# Mutational analysis of a minibinder against an HTH araC/xylS-type domain-containing protein

The target was an HTH araC/xylS-type domain-containing protein from Bacteroidota.

Target sequence: MSVFIILIGYFGLKQKEIFIQYPDSSIEYVTEPKPKYSGVVMKETDAKKYVSKIRSFMSNEKPYLDANLSLPGLAEKLNIPSHHLSRVINEQFNVNFFDFVNQYRVDEVKSRMDNPEFENLTILGIAFDCGFNTKSAFNRVFKKLTGFTPSEYKKQL

Starting binder sequence: SHSIIYIIHFLLHNNIHLYRYLKKNPENADEMFRFFYEQLKGKDTPAGKMLKIIMKEADDDDDEEKMKIYVILLFNAYVIDLILSQ

A model of the two together, with the target as the first chain:
């Protein structure tokens, strides 16, 4: 068996691992239970305390840059139960987890587009570095949240 | 040599199969493109240079058909980099 056939077989195995490890799009990483956690009281904490902890962590650690970030994963990093995190995001930030994370990602992309440190990167390169999994998901989310395509937005800068 | 001819033939054959796969699974083209970006970004190899060219083209184009072509080009470059690294 030639070295070439072995290399292609090896690549085929890695390709399979990629498809297993990258479920469809950053938009679809979030599967939140329905119905929402209405009627449950957070008896042990002030909701504003959780909001402050979440905002500080997002700002300092930038977990949204990880394309594989999930609600359970973020909750674990914050040392908050997943159902508490989901509720705070929904009730205090008024969005689902997907939109919550993607707003941070879009804001980071916008910041890097205007920053000379990143002037050698393409828009798509910046988007991938900011945690977007695919070109199509990035373009859709960016236009939804800014009203412009990424290229249109960069031209306004 | 026969090794070079075998590699060319194998790549041409696999390009047809890969294109047919991506045509049936268009969402996987986006994911495969992201995979090659992560493997090749910042590398000073022929495949890394190919990635830089493709990234510039991809900024100005939202064509699903071109995405499949980009993935095939990056696959071939990645395989050639692997062979050259021996």
């Amino acid at each position: 068996m030639s070295v070439f056939i072995i290399l292609i077989g090896y690549f085929g195995l890695k390709q399979k691992e990629i498809f297993i490890q990258y479920p469809d799009s950053s938009i679809e990483y979030v599967t939140e239970p329905k119905p929402k956690y209405s009627g449950v009281v957070m008896k042990e904490t002030d909701a504003k305390k959780y909001v402050s902890k979440i905002r500080s962590f997002m700002s300092n650690e930038k977990p949204y840059l990880d394309a594989n970030l999930s609600l359970p994963g973020l909750a674990e990093k914050l040392n908050i139960p997943s159902h508490h995190l989901s509720r705070v995001i929904n009730e205090q930030f008024n969005v689902n987890f997907f939109d919550f994370v993607n707003q941070y990602r879009v804001d980071e992309v916008k910041s890097r587009m205007d920053n000379p440190e990143f002037e050698n990167l393409t828009i798509l390169g910046i988007a991938f570095d900011c945690g977007f999994n695919t070109k199509s998901a990035f373009n859709r989310v960016f236009k939804k949240l800014t009203g412009f395509t990424p290229s249109e937005y960069k031209k306004q800068l | 040599s026969h090794s070079i001819i075998y590699i060319i033939h194998f790549l041409l054959h696999n390009n047809i199969h890969l294109y047919r796969y991506l045509k049936k699974n268009p969402e996987n083209a986006d994911e495969m493109f992201r995979f090659f970006y992560e493997q090749l970004k910042g590398k000073d190899t022929p495949a890394g240079k190919m990635l830089k060219i493709i990234m510039k083209e991809a900024d100005d184009d939202d064509d699903e058909e071109k995405m499949k072509i980009y993935v095939i080009l990056l696959f071939n470059a990645y395989v050639i980099d692997l062979i050259l690294s021996q």

All structures and binding outcomes described here were predicted, with no affinity measurements behind them.

## H13E

H13E left predicted binding about the same, and the starting design remained the current lead. Neither histidine nor glutamate at this helix 1 position made steady contact with the target. The pose shifted, with binder N14 and H17 replacing I7 against target F4, for no net benefit.

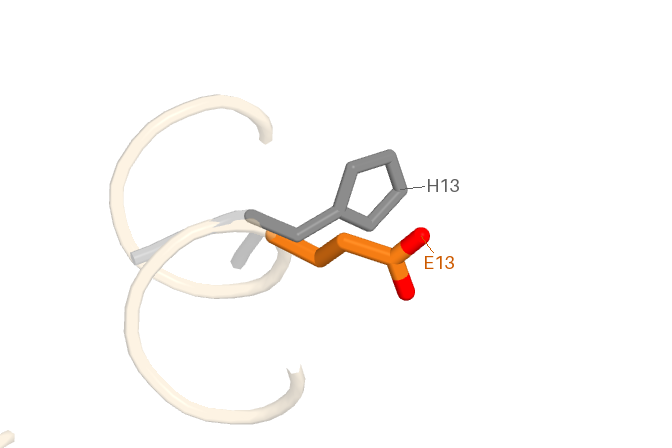
H13E, with the old side chain (gray) overlaid on the new pose (side chain in orange) and no target residue, otherwise blue, close enough to draw. Here and below, any dashes link polar atoms that lie close in one sampled model; the text follows the consensus of the predictions, so the two can differ.

## D30E + A58I

The candidate carrying D30E + A58I was predicted to bind better and became the current lead. In helix 2, binder D30 had rested against target T134 and hydrogen-bonded to target S136. E30 kept both contacts and added hydrogen bonds to the backbone of target K135 and S136, plausibly through its longer reach. In the binder's loop after helix 3, A58 had touched only target K135, whereas the larger I58 also met the hydrophobic target L124. The pose shifted, and either mutation could have supplied the gain.

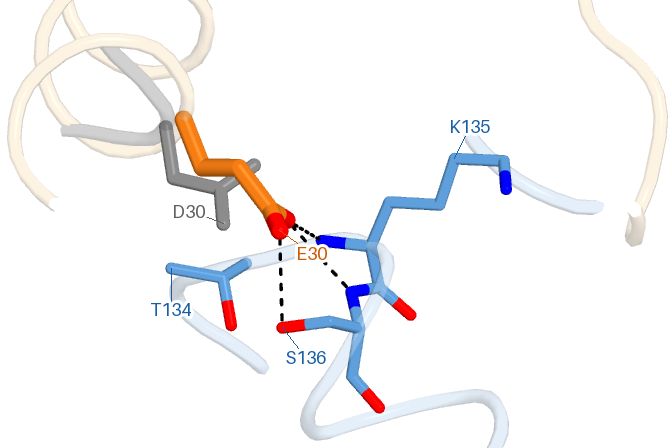
D30E beside target T134, K135 and S136, with the old binder overlaid on the new pose.

## D60S

With D60S, the binder was predicted to bind far worse, and the mutation was discarded. Binder loop residue D60 had hydrogen-bonded to target T149 and S151 through its side chain, and to target K135 and N139 through its backbone. Serine held none of these in the shifted pose. The carboxylate probably anchored the loop by accepting hydrogen bonds that a shorter, neutral side chain could not sustain.

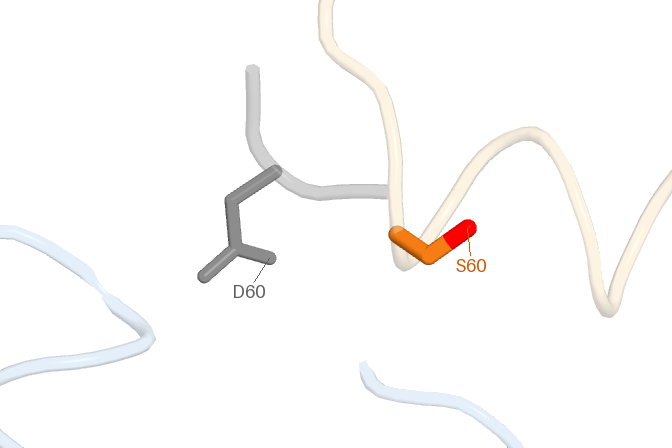
D60S, with the old binder overlaid on the new pose and no target residue near enough to draw.

## F35Y + M55T

F35Y + M55T gave a candidate predicted to bind far worse than the current lead. Binder position 35 in helix 2 stayed against target F11, while position 55 in helix 3 moved from target L124 to T122. The pose changed, and binder Y37 lost its hydrogen bond to target D129. A short, polar threonine may have covered the target leucine poorly, although the mutations were not tested separately.

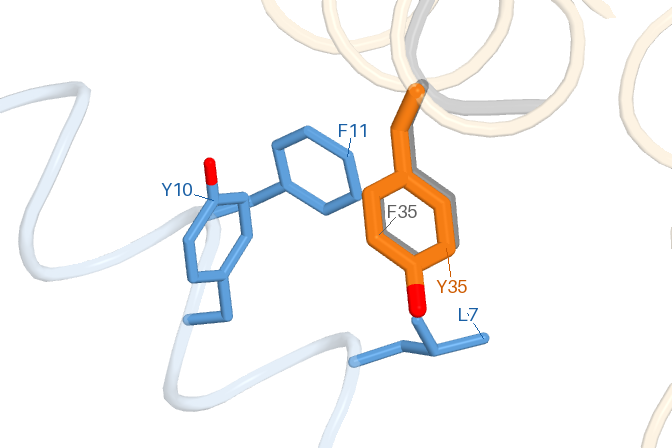
F35Y with target L7, Y10 and F11.

## N28D + R34N

The N28D + R34N candidate was predicted to bind far worse and was dropped. In helix 2, binder R34 had lain against target F128 and hydrogen-bonded to the backbone of target F128 and F132. In the altered pose, N34 touched only target N133, and binder position 28 lost a marginal contact with target Q15. Asparagine may have been too short to reach the backbone carbonyls, but a cost from N28D could not be excluded.

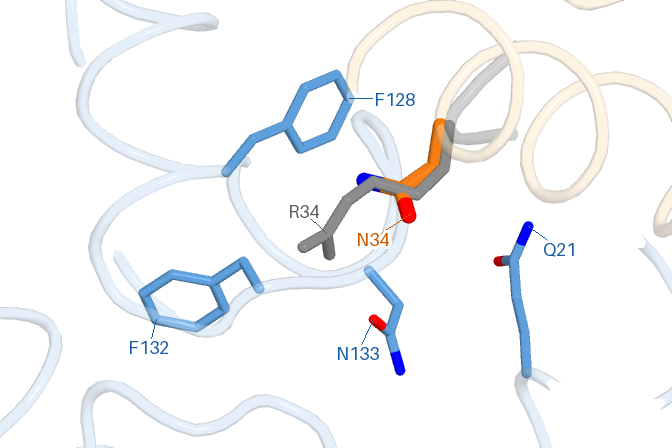
R34N with target Q21, F128, F132 and N133, the old binder superimposed on the new pose.

## D59E

Predicted binding was essentially unchanged by D59E, which was not kept. This binder loop position exchanged a backbone hydrogen bond to target K135 for packing against target I123. As the pose moved, binder I58 gained a backbone bond to target K135, perhaps helping to offset the bonds that binder D60 lost to target N139 and T149.

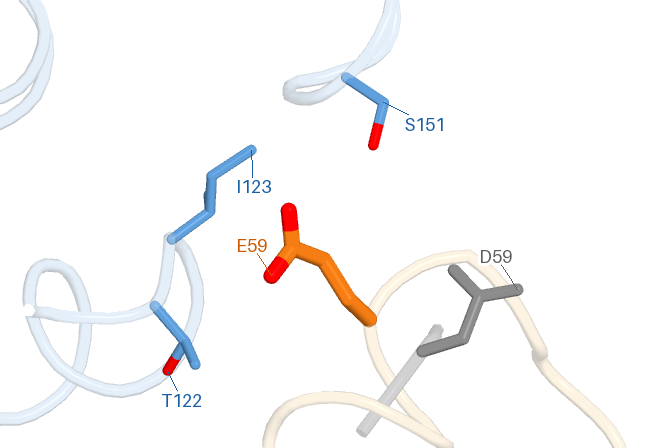
D59E near target T122, I123 and S151.

## F33V

F33V was predicted to bind better, making this candidate the current lead. Both side chains at this helix 2 position contacted target F128. With valine, binder F36, Y37 and M55 gained packing against target L7, D129 and T122, respectively, although binder D59 and D60 lost some hydrogen bonds. The smaller hydrophobic residue may have let its neighbours settle closer to the target.

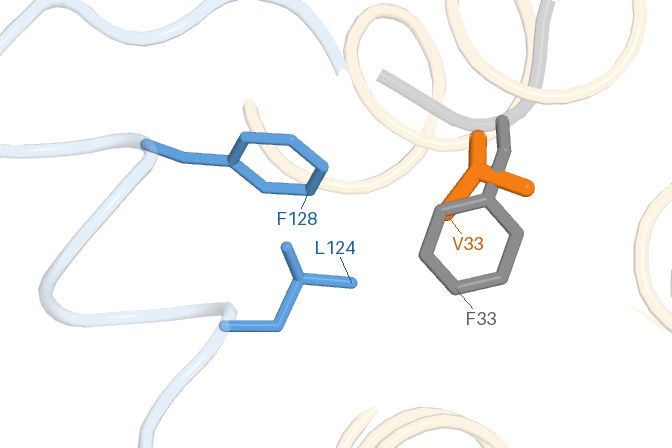
F33V beside target L124 and F128.

## L12I + H13E

Together, L12I + H13E made no clear difference to predicted binding and were not retained. Binder position 12 had no steady target contact with either residue, and H13 had only grazed target M1. Contacts lost elsewhere, including the hydrogen bond from binder N28 to target Q15, carried no evident cost.

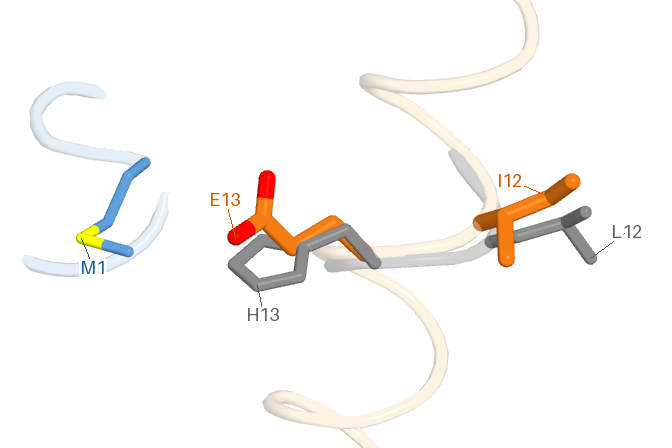
L12I and H13E with target M1.

## I5E + H13E

The I5E + H13E candidate was predicted to bind about as well as the current lead, which stayed in place. Neither new glutamate in helix 1 engaged the target, and the bond from binder N28 to target Q15 again disappeared. The added charges were probably tolerated because both positions lay outside the main interface.

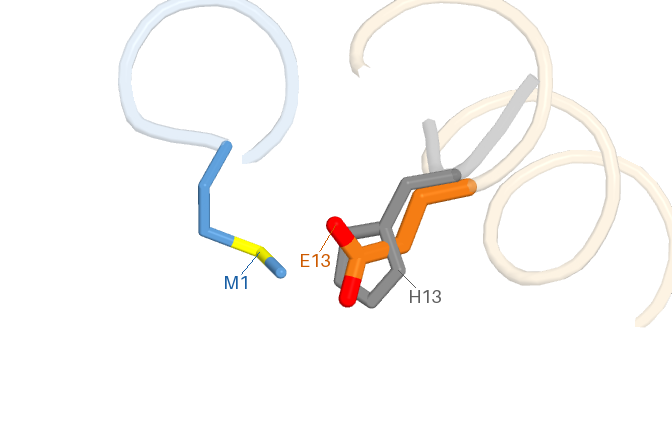
H13E with target M1.

## F10W + F75Y

F10W + F75Y produced no appreciable change in predicted binding and was set aside. The pose shifted: binder position 10 went from brushing target M1 to packing against target G12, and position 75 in helix 4 moved from target L7 to I18 and F19. One hydrophobic contact surface appeared to substitute for another.

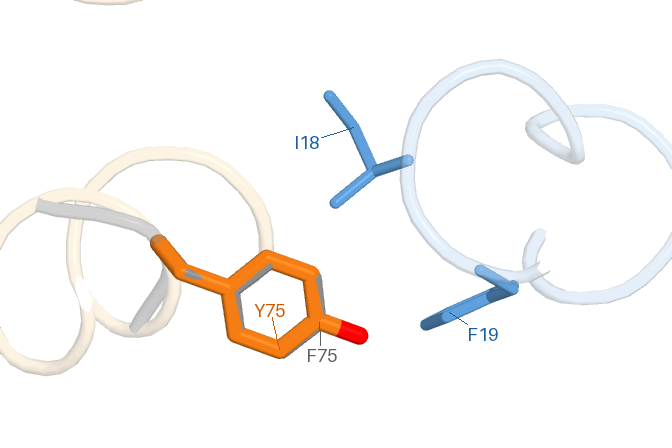
F75Y with target I18 and F19, the old binder overlaid on the new pose.

## E31N + F35L

With E31N + F35L, the binder was predicted to bind neither better nor worse, so the current lead was retained. In helix 2, binder E31 had contacted target F11, and binder F35 had contacted target L7 and F11. After a change in pose, N31 only skimmed the target and L35 had no steady partner. The contacts did not explain why these losses were tolerated.

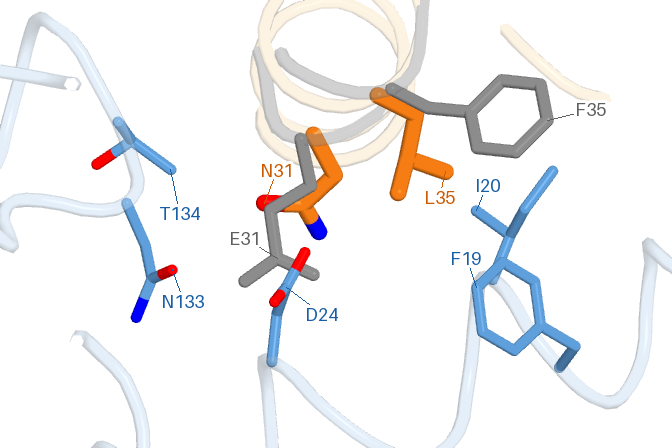
E31N and F35L with target F19, I20, D24, N133 and T134, the old binder superimposed on the new pose.

## R34K + D62T

R34K + D62T was predicted to bind better, and both mutations entered the current lead. Binder K34 preserved arginine's hydrogen bonds to target N133 and the target F132 backbone, lost the one to the target F128 backbone, and added packing against F132. In the binder loop, T62 replaced a salt bridge to target K135 with a backbone hydrogen bond. Binder D60 also gained bonds to target K135, N139 and T149. A better-seated loop may have contributed, but neither mutation was isolated.

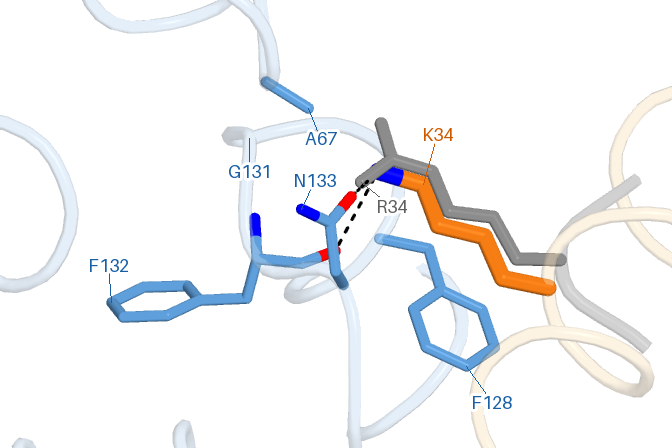
R34K among target A67, F128, G131, F132 and N133.

## Y21F + K34I

The candidate with Y21F + K34I was predicted to bind far worse. Binder I34 still touched target F128 and N133, but its hydrocarbon side chain could not make lysine's hydrogen bonds, and the pose moved. In helix 1, binder position 21 lost only faint contacts with target F11 and G12. Position 34 therefore seemed the likelier cause, and neither mutation was kept.

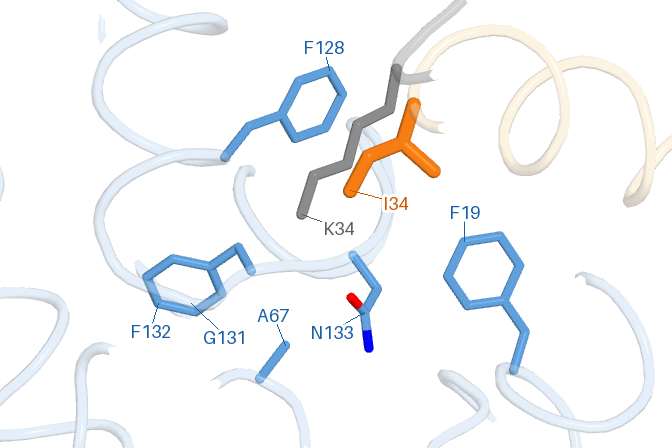
K34I with target F19, A67, F128, G131, F132 and N133.

## F35M

Predicted binding held steady with F35M, which was not carried forward. Methionine maintained the packing against target L7 and F11 and also reached target Y10, while binder F36 lost contact with target L7. A flexible hydrophobic chain apparently served as well as an aromatic ring here.

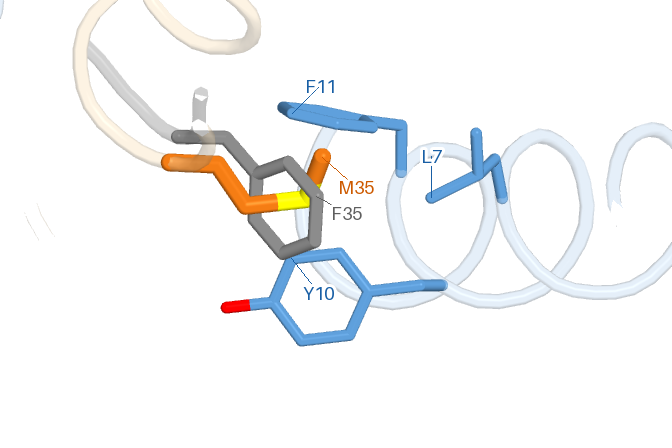
F35M beside target L7, Y10 and F11.

## E30H + F75Y

E30H + F75Y yielded a candidate predicted to bind far worse, and it was rejected. Binder H30 remained against target T134, K135 and S136 but lost the hydrogen bonds to the S136 side chain and backbone. Binder Y75 contacted target F4 and L7, as phenylalanine had. Because F75Y had been tolerated in another pairing, loss of the carboxylate was the more plausible explanation.

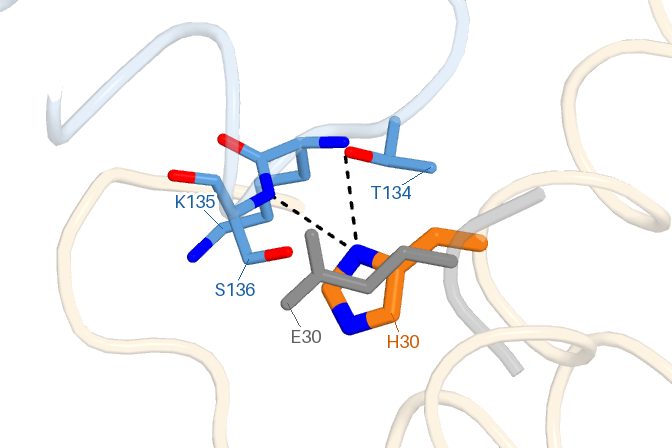
E30H with target T134, K135 and S136.

## K34N + T62D

Relative to the current lead, K34N + T62D was predicted to bind worse and was not adopted. Binder N34 touched target F128 and N133 without lysine's hydrogen bonds. Binder D62 restored the salt bridge to target K135, but the pose shifted and binder D60 lost bonds to target K135, N139 and T149. Either set of losses could have outweighed the recovered charge pair.

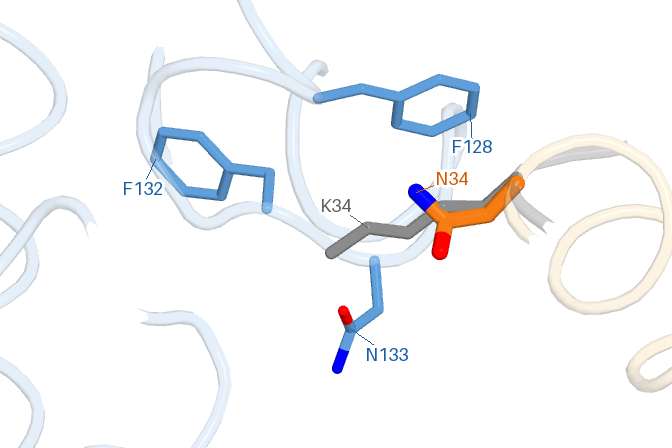
K34N with target F128, F132 and N133, the old binder overlaid on the new pose.

## F10D + K24R

The F10D + K24R candidate roughly matched the current lead in predicted binding and did not replace it. Packing between binder position 10 and target M1 dwindled to a slight touch, and binder position 24 had no steady contact before or after. These helix 1 sites appeared to contribute little.

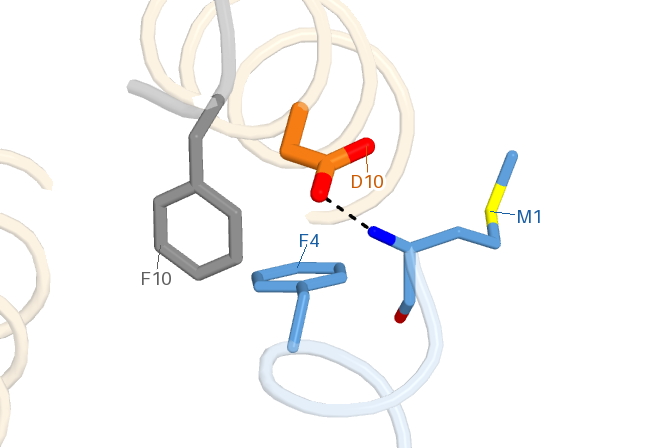
F10D near target M1 and F4.

## E30L + F35L

E30L + F35L was predicted to bind far worse and was discarded. The complex could not be modelled reliably, so the new contacts were unknown. A leucine side chain could not reproduce the hydrogen bonds from binder E30 to target K135 and S136, and F35L had earlier been tolerated alongside E31N. This pointed to position 30 without establishing it as the cause.

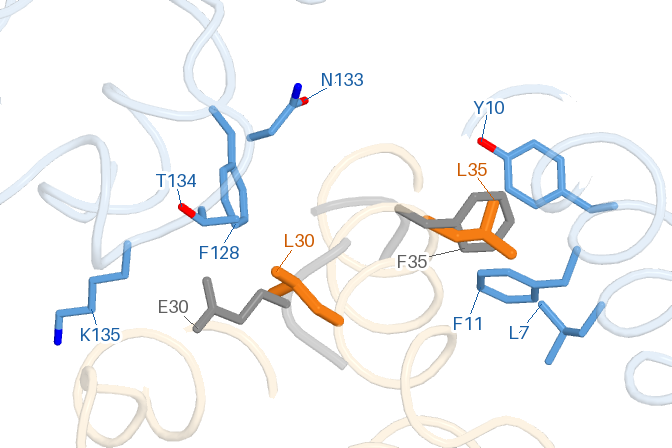
E30L and F35L with target L7, Y10, F11, F128, N133, T134 and K135.

## Final design and interface preferences

The best design combined D30E + F33V + R34K + A58I + D62T. It was predicted to bind far better than the starting binder, with a confidently modelled interface.

Final sequence: SHSIIYIIHFLLHNNIHLYRYLKKNPENAEEMVKFFYEQLKGKDTPAGKMLKIIMKEIDDDTDEEKMKIYVILLFNAYVIDLILSQ

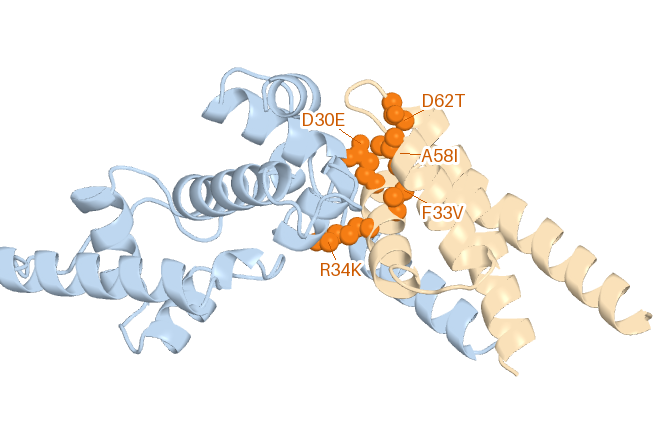
The final complex, with the target in pale blue, the binder in pale orange and side chains that differ from the start as orange spheres.

The predictions favored an interface carried by binder helix 2 and the loop after helix 3, with three apparent polar anchors. These were glutamate at binder position 30 against target K135 and S136, a long hydrogen-bond donor such as lysine at 34 against target F132 and N133, and aspartate at 60 against target T149 and S151. Only the last was tested by a single mutation. Binder Y37 and K41 also engaged target D129 but were never varied.

Around target L124 and F128, the predictions favored hydrophobic binder residues: valine over phenylalanine at 33, with methionine at 55 and isoleucine at 58. Support for the latter two, and for threonine at 62, came from paired mutations. Binder position 35 accepted phenylalanine or methionine, and much of helix 1 tolerated change. The predictions argued against serine at binder position 60 and, on paired evidence, against histidine or leucine at 30, asparagine or isoleucine at 34, and threonine at 55.